Interviewer: The target is an AsnC family transcriptional regulator from Geodermatophilaceae, possibly just one domain of it.

Target sequence: MNGERAIDAVDRQLIDLLRTNGRASYAELARQVGLSSPAVHERVGKLEAAGVITAYRAVVDPSAVGLDVTALIGVIESDSVDDTGLEAAMREVPGIEDCWRVAGSEGYVIKARVTDIPALEATIDALNRIRGVARTRTTVVLSTKWEGRHG

Starting binder: GLEDLERRAEEGFDPGDFFAALDAVVKAAKDEDAAATISLEVSKIITPGEESWLHRLTVVFKDDDGERRVFELTRRRRRRR

Co-folded model of the target and the binder:
Amino acid sequence: MNGERAIDAVDRQLIDLLRTNGRASYAELARQVGLSSPAVHERVGKLEAAGVITAYRAVVDPSAVGLDVTALIGVIESDSVDDTGLEAAMREVPGIEDCWRVAGSEGYVIKARVTDIPALEATIDALNRIRGVARTRTTVVLSTKWEGRHG
Amino acid sequence: GLEDLERRAEEGFDPGDFFAALDAVVKAAKDEDAAATISLEVSKIITPGEESWLHRLTVVFKDDDGERRVFELTRRRRRRR
């Protein structure tokens, strides 16, 4: 089936450690999983090449960088318009961090992070100018309790 | 606070800019650490030669007694830009 993405128990252990600390050295990882540093290097490299590990990124407090408004925006598609380019158009709207196709009354849900309410207005306006969009429904996030947590 | 903003909305007070009202509601909800939902719906009304956008802000919150309260603000704006 998709054997290039198969992971074993050691691979899972490495993934969990890297999700907790993406800056962990191969030597640190090796000590924790009971392997040599070259063996860890090889395993992590395979996980990256197979697309199991897709990226390494800093997790940043949005308010520290001036992104003080978070909103969840449902996008309701037009019934009578071919919306083949809708996802691509939404991808071009500034401030969108995530976009999900959902099984609900709204066809898509997006997460936007912007500086302030005027910036949120601009994001909402841009979404509604897209031909395939009939309506949007925005819920403003009052506070983030936690985000990006893994098990 | 949110109860003050509800009273102003019921009395017909219109603070002018619709998004300024949204900003005030969000600020009040954050200051109170309120159990609140703030929803903005934007719908398009298209007729020949004219496009209007209907904005509906709905605020659902719990008052000091734990009772659910709801208020709305609406505004229609022409979008020919």
């Amino acid at each position: 089936m998709n054997g290039e993405r198969a992971i074993d128990a050691v691979d899972r252990q490495l993934i969990d450690l890297l999700r907790t600390n993406g800056r962990a050295s191969y030597a640190e990882l090796a000590r924790q999983v009971g392997l040599s540093s070259p063996a860890v290097h090889e395993r992590v490299g395979k996980l990256e090449a197979a697309g199991v590990i897709t990226a390494y990124r800093a997790v940043v407090d949005p308010s520290a960088v001036g992104l003080d408004v978070t909103a969840l925006i449902g996008v309701i598609e037009s019934d009578s318009v071919d919306d083949t380019g809708l996802e691509a158009a939404m991808r071009e709207v500034p401030g969108i961090e995530d976009c999900w196709r959902v099984a609900g009354s709204e066809g898509y849900v997006i997460k936007a992070r912007v500086t302030d309410i005027p910036a949120l207005e601009a994001t909402i306006d841009a979404l509604n100018r897209i031909r395939g969009v009939a309506r949007t429904r925005t819920t403003v996030v009052l506070s983030t309790k936690w985000e990006g947590r893994h098990g | 606070g949110l109860e003050d903003l509800e009273r102003r909305a019921e009395e017909g007070f219109d603070p002018g800019d619709f998004f300024a009202a949204l900003d005030a509601v969000v600020k009040a909800a954050k200051d109170e650490d309120a159990a609140a939902t703030i929803s903005l719906e934007v719908s398009k009304i298209i007729t020949p030669g004219e496009e209007s956008w209907l904005h509906r802000l709905t605020v659902v919150f719990k008052d000091d007694d734990g009772e659910r309260r709801v208020f709305e603000l609406t505004r229609r704006r022409r979008r020919r830009r």

Designer: All the structures and the effects of each sequence change come from computer prediction, not measurement.

Interviewer: The first mutant changes the binder by L to I at position 40, E to D at 41, S to M at 52 and R to Q at 81. On its first strand, L40 makes a backbone hydrogen bond with target T138, and E41 forms salt bridges with target R135 and R137. The other two have no lasting contact. Is the interaction likely to be reinforced?

Designer: Yes, likely reinforced, so this becomes the incumbent. I40 keeps the bond and also rests against T138, while the shorter D41 pairs only with R137. Binder I38 gains side-chain contact with target V140. Beta-branched isoleucine favors strands and may steady the pairing, though no replacement is isolated.

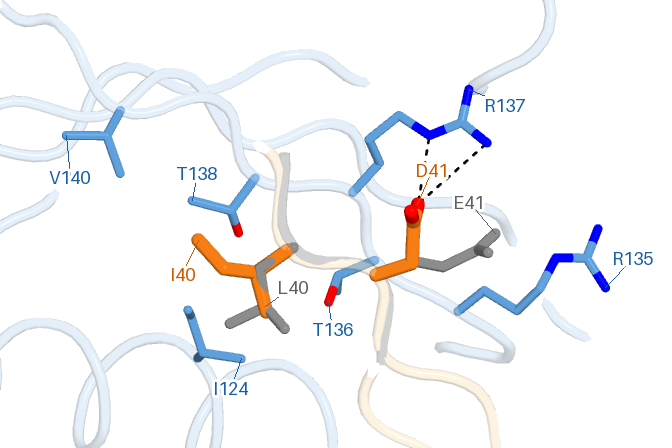
L to I at position 40 and E to D at 41 near target R135, R137 and T138, with old side chains gray, new ones orange and target residues blue. In every panel, a dashed line is a polar contact in that particular model; the discussion ignores those that don't recur across predictions.

Interviewer: Next come F to I at position 19, A to L at 36 and K to Q at 44. F19, on the binder's second helix, lies against target I117 and E121. A36 grazes target L142, and K44 hydrogen-bonds to the backbone of target N128 and V133. How does affinity change?

Designer: It probably falls sharply. No reliable bound arrangement emerges, so contacts cannot explain why.

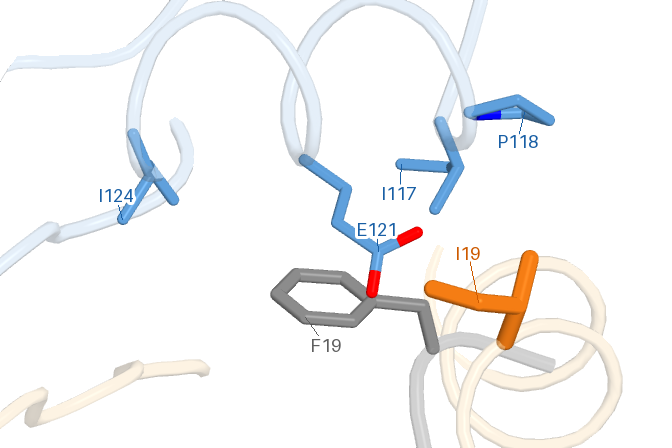
F to I at position 19, near target I117, E121 and I124.

Interviewer: Take F to N at position 19, L to R at 22 and A to I at 34. F19 and L22 both cover target I117, and loop residue A34 brushes target L142. Does binding strengthen?

Designer: No, predicted binding gets much weaker. R22 still meets I117 and forms a salt bridge with target E121, but N19 only skims E121. The new charge pair apparently cannot make up for lost hydrophobic cover.

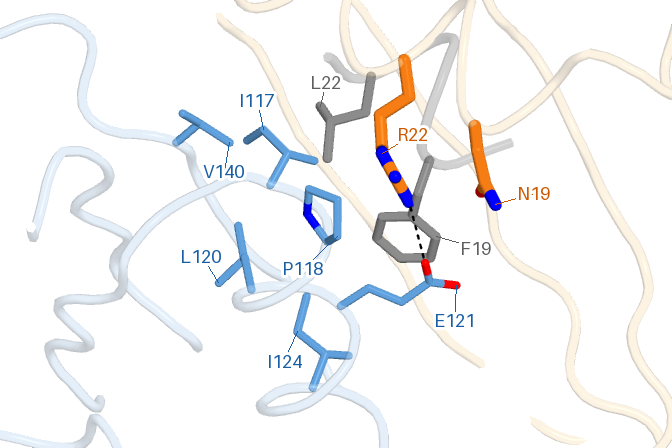
L to R at position 22 and F to N at 19, near target I117 and E121.

Interviewer: Give a verdict on V to L at position 26, S to A at 43, K to R at 44 and R to K at 79. V26 touches target V140, S43 touches target R135, K44 bonds to target N128 and V133, and R79 sits near the like-charged target R129.

Designer: Much looser, by prediction. L26 adds contact with target I117, but A43 hardly reaches R135, R44 bonds only to N128, and K79 retains the charge conflict. Arginine's broad tip may fit this site less well than lysine's compact amino group.

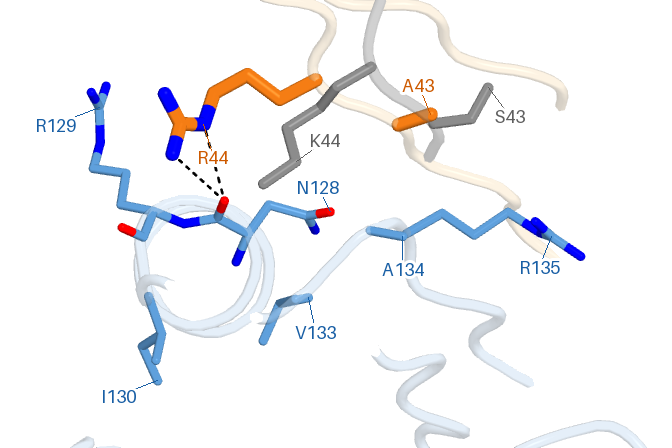
K to R at position 44 and S to A at 43, near target N128, V133 and R135.

Interviewer: Consider L to E at position 22, K to Y at 30 and I to F at 40, which currently touch target I117, L142 and T138 respectively. Is the interaction reinforced?

Designer: No, likely badly undermined. F40 reaches target L120, I124 and V140, and Y30 bonds to the backbone of target V141. Yet E22 leaves the interface and binder F19 loses I117. Uncovering that hydrophobic residue may outweigh the gains.

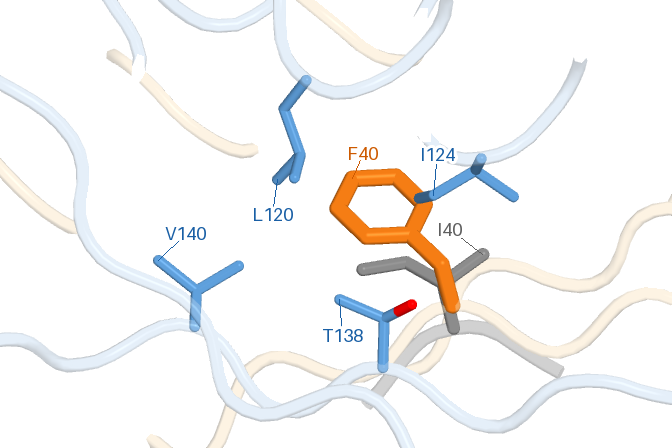
I to F at position 40, near target L120, I124, T138 and V140.

Interviewer: What happens to affinity with I to A at position 38, K to E at 44 and W to F at 53? I38 pairs with target V140, K44 bonds to target backbone, and W53, on the second strand, spans target D125, N128 and R129.

Designer: It probably drops steeply, and the complex is too uncertain to read. Glutamate cannot donate lysine's hydrogen bonds, and the other replacements shrink contact surfaces, so any could contribute.

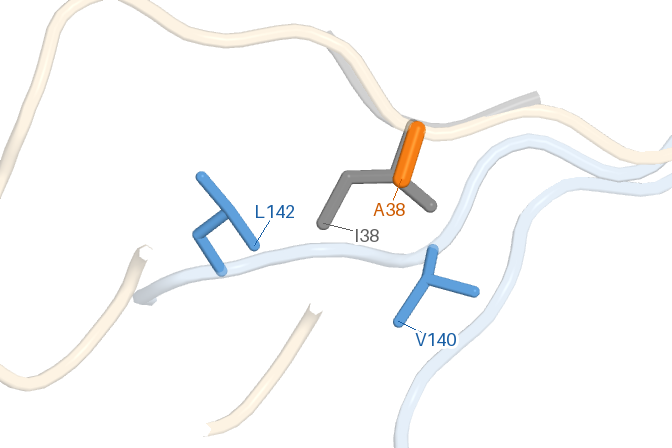
I to A at position 38, near target V140 and L142.

Interviewer: Do F to W at position 19, S to I at 39 and S to E at 43 strengthen binding? F19 meets target I117 and E121, S39 skims target T138 and T139, and S43 touches target R135.

Designer: Yes, they are predicted to, and this mutant becomes the incumbent. W19 extends to target I124 and hydrogen-bonds to E121, as its ring NH allows and phenylalanine cannot. I39 leans on target R137, E43 stays against R135, and binder K44 gains bonds to the backbone of target I130 and A134. The credit belongs to the set.

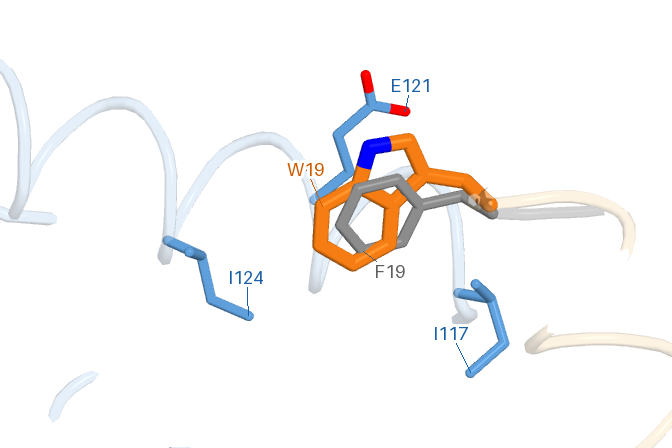
F to W at position 19, near target I117, E121 and I124.

Interviewer: Tighter, looser or the same with D to Y at position 41, E to Q at 43 and K to H at 44? D41 pairs with target R137, E43 lies along target R135, and K44 bonds to target N128, I130, V133 and A134.

Designer: Looser, in the prediction. Y41 trades the salt bridge for a hydrogen bond, Q43 stays on R135, and H44 merely touches N128. Losing lysine's bonds and two acids beside arginines plausibly explains it.

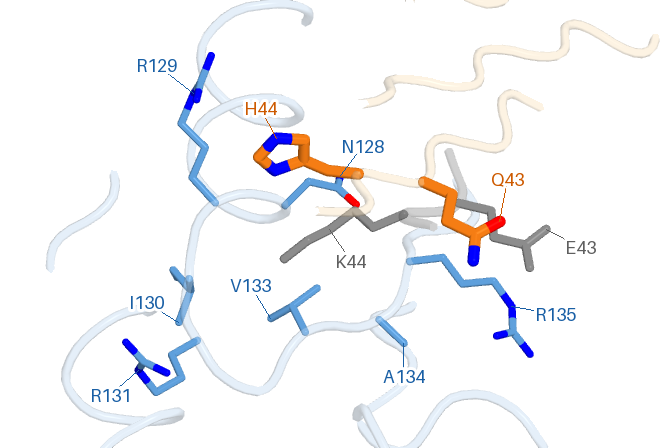
K to H at position 44 and E to Q at 43, near target N128, I130, V133 and R135.

Interviewer: Now W to M at position 19, V to F at 26 and E to W at 43. W19 covers target I117, E121 and I124, V26 meets target V140, and E43 meets target R135. Is the interaction reinforced?

Designer: No, likely undermined. M19 gives up I124 and the hydrogen bond to E121. F26 adds target V69 and I117, and W43 stays on R135, but binder K30 loses target L142. Bulk elsewhere seems not to compensate for the ring at 19.

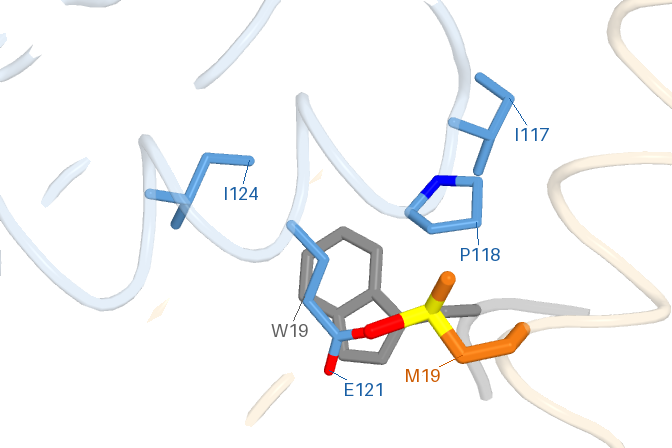
W to M at position 19, near target I117, E121 and I124.

Interviewer: How does affinity respond to W to Y at position 19, D to E at 23, W to A at 53 and R to A at 79? W19 bonds to target E121, D23 touches target I117, W53 covers target D125, N128 and R129, and R79 is near R129.

Designer: It probably goes down. Y19 keeps the neighbors but not the hydrogen bond, E23 stays on I117, and both alanines lose touch with the target. Relieving the repulsion at 79 seemingly cannot offset losing both tryptophans.

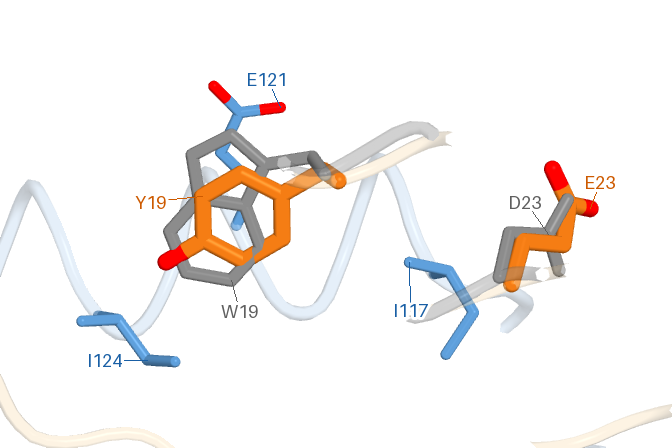
W to Y at position 19 and D to E at 23, near target I117, E121 and I124.

Interviewer: Does binding strengthen with D to W at position 23, K to Y at 44 and W to N at 53? D23 borders target I117, while K44 and W53 both engage target N128 and its surroundings.

Designer: No, it is expected to weaken greatly. There is no trustworthy placement to inspect, though the earlier mutant replacing both K44 and W53 fares similarly.

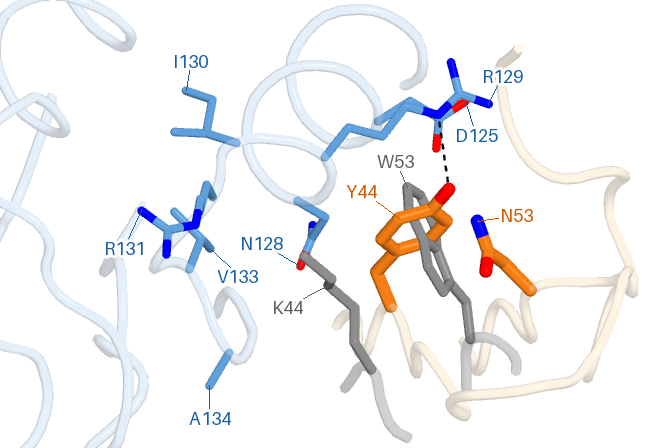
K to Y at position 44 and W to N at 53, near target D125, N128, R129 and V133.

Interviewer: Your verdict on E to R at position 32, I to L at 40, R to P at 68 and R to A at 79? I40 rests on target T138, R79 is near target R129, and the others make no lasting contact.

Designer: Looser, as modelled. L40 keeps only its backbone bond, and binder I38 loses its hold on target V140, suggesting frayed strand pairing. Proline could also disturb the binder's third strand.

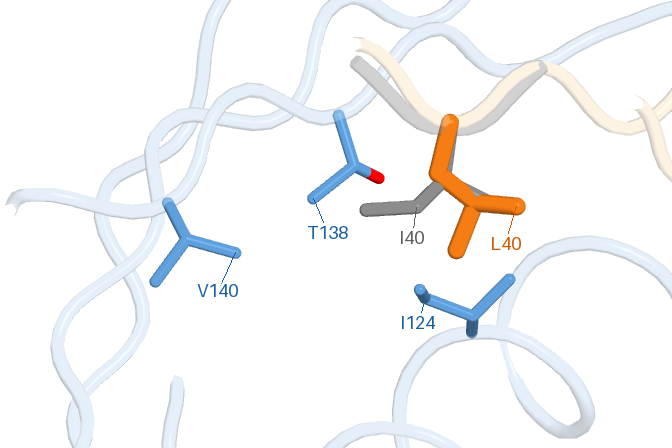
I to L at position 40, near target T138 and V140.

Interviewer: Take I to R at position 39, V to R at 42 and R to I at 79. I39 leans on target R137, V42 touches target N128 and pairs with target T136, and R79 neighbors target R129. Is the interaction reinforced?

Designer: No, likely severely undermined. R42 gains a salt bridge with target D125 and I79 makes no contact, but R39 puts positive charge beside R137. Binder K44 also loses N128 and target I130. Repulsion and crowding are plausible causes.

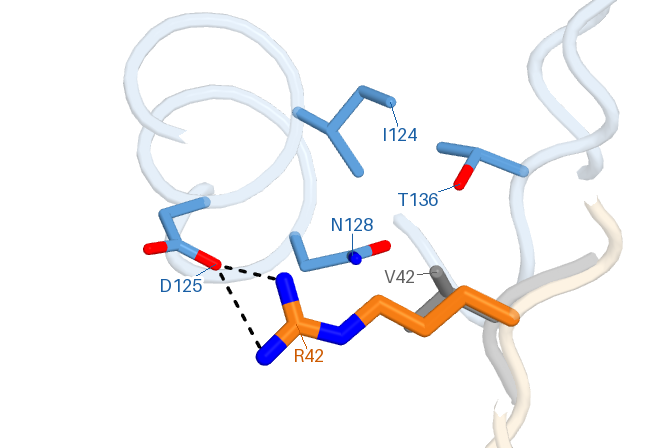
V to R at position 42, near target D125, N128 and T136.

Interviewer: What about affinity after W to K at position 19, D to I at 23 and E to M at 43? W19 spans target I117, E121 and I124, D23 touches I117, and E43 touches target R135.

Designer: It is probably lower. I23 and M43 keep those partners, but K19 contacts only E121. Lysine presumably cannot cover the two isoleucines as a broad ring does.

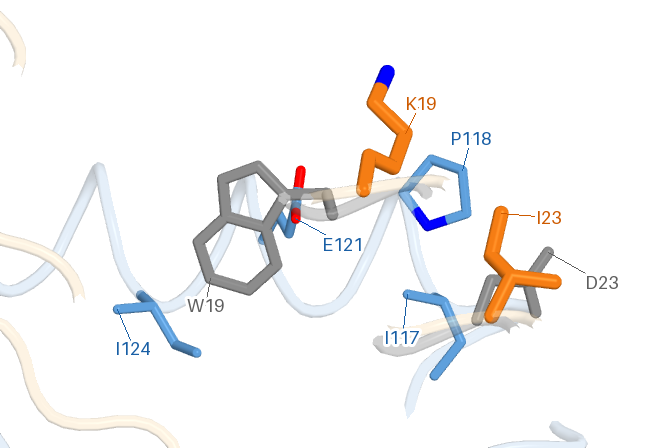
W to K at position 19 and D to I at 23, near target I117, E121 and I124.

Interviewer: Do E to R at position 10, G to V at 12 and I to L at 40 strengthen binding? Only I40 contacts the target, at T138.

Designer: No, computed binding gets weaker. Again L40 loses side-chain contact with T138, and binder I38 lets go of target V140. The repetition supports isoleucine here, although the distant replacements could affect the fold.

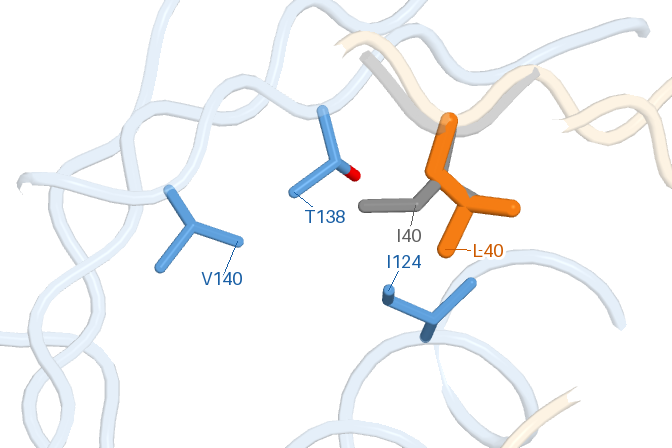
I to L at position 40, near target I124, T138 and V140.

Interviewer: Give a verdict on D to E at position 23, A to E at 34, V to I at 42 and E to P at 43. These touch target I117, L142 (faintly), N128 and R135 respectively.

Designer: Predicted to be far looser. I42 keeps its backbone bond to target T136 but loses N128, and binder K44 loses N128 and target I130. P43 still touches R135, but proline lacks a backbone NH and may distort the strand.

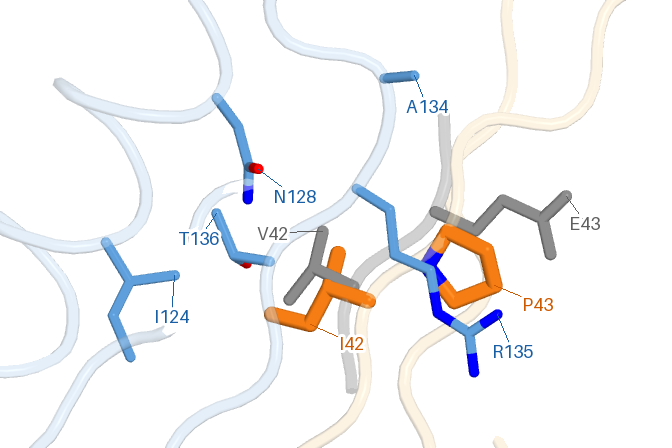
V to I at position 42 and E to P at 43, near target N128, R135 and T136.

Interviewer: Is the interaction reinforced by I to S at position 38, W to Y at 53 and R to W at 79? I38 pairs with target V140, W53 spans target D125, N128 and R129, and R79 lies near R129.

Designer: No, likely heavily undermined. Y53 bonds to the backbone of N128 but loses D125 and R129, though W79 meets R129. S38 loses both its backbone bond and its snug fit with V140, which may loosen that end of the strand.

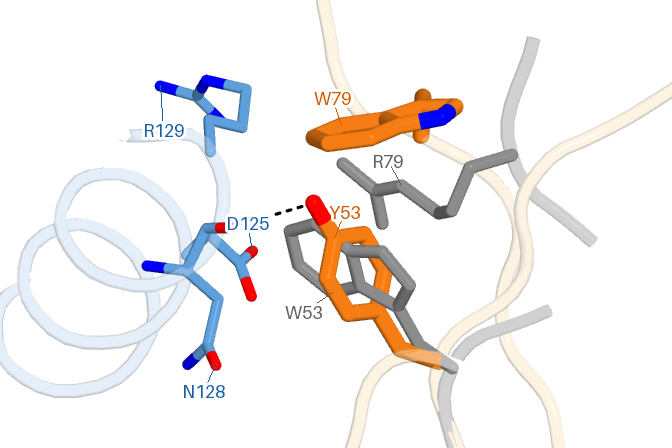
W to Y at position 53 and R to W at 79, near target D125, N128 and R129.

Interviewer: Which design comes out best overall?

Designer: The seventh mutant, which also carries the first mutant's replacements. It is predicted to bind far better than the start, with a confidently modelled interface.

Its sequence: GLEDLERRAEEGFDPGDFWAALDAVVKAAKDEDAAATIIIDVEKIITPGEEMWLHRLTVVFKDDDGERRVFELTRRRRRRQ

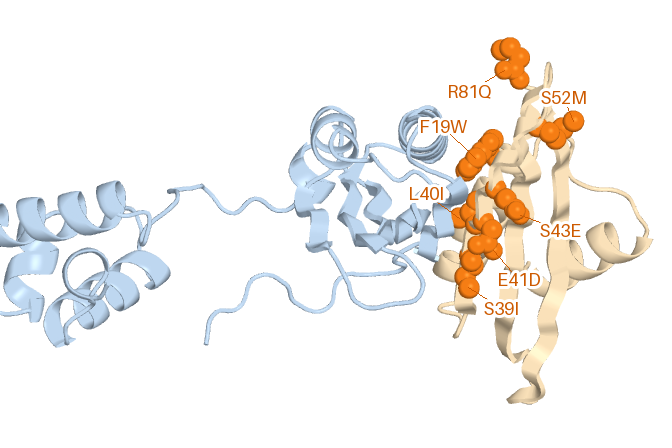
The whole final complex, with the target pale blue, the binder pale orange and side chains that differ from the start as orange spheres.

Interviewer: What does this target want from a binder?

Designer: The predictions favor a strand paired with target T136, T138 and V140, using beta-branched I38, I40 and V42. Its other face suits I39 and acidic D41 and E43 beside target R135 and R137. Binder K44 supplies a long hydrogen-bond donor for the target backbone around N128 to V133, and W53 a broad ring over target D125, N128 and R129. On the helix, W19 and L22 cover target I117, with W19 also bonding to target E121, while V26, A29 and K30 meet target V140 and L142.

Since replacements come in groups, individual preferences remain inferences. The predictions argue against replacing K44 or either tryptophan, shrinking I38, putting charge at position 22, placing arginine beside target R137, or introducing proline into the pairing strand.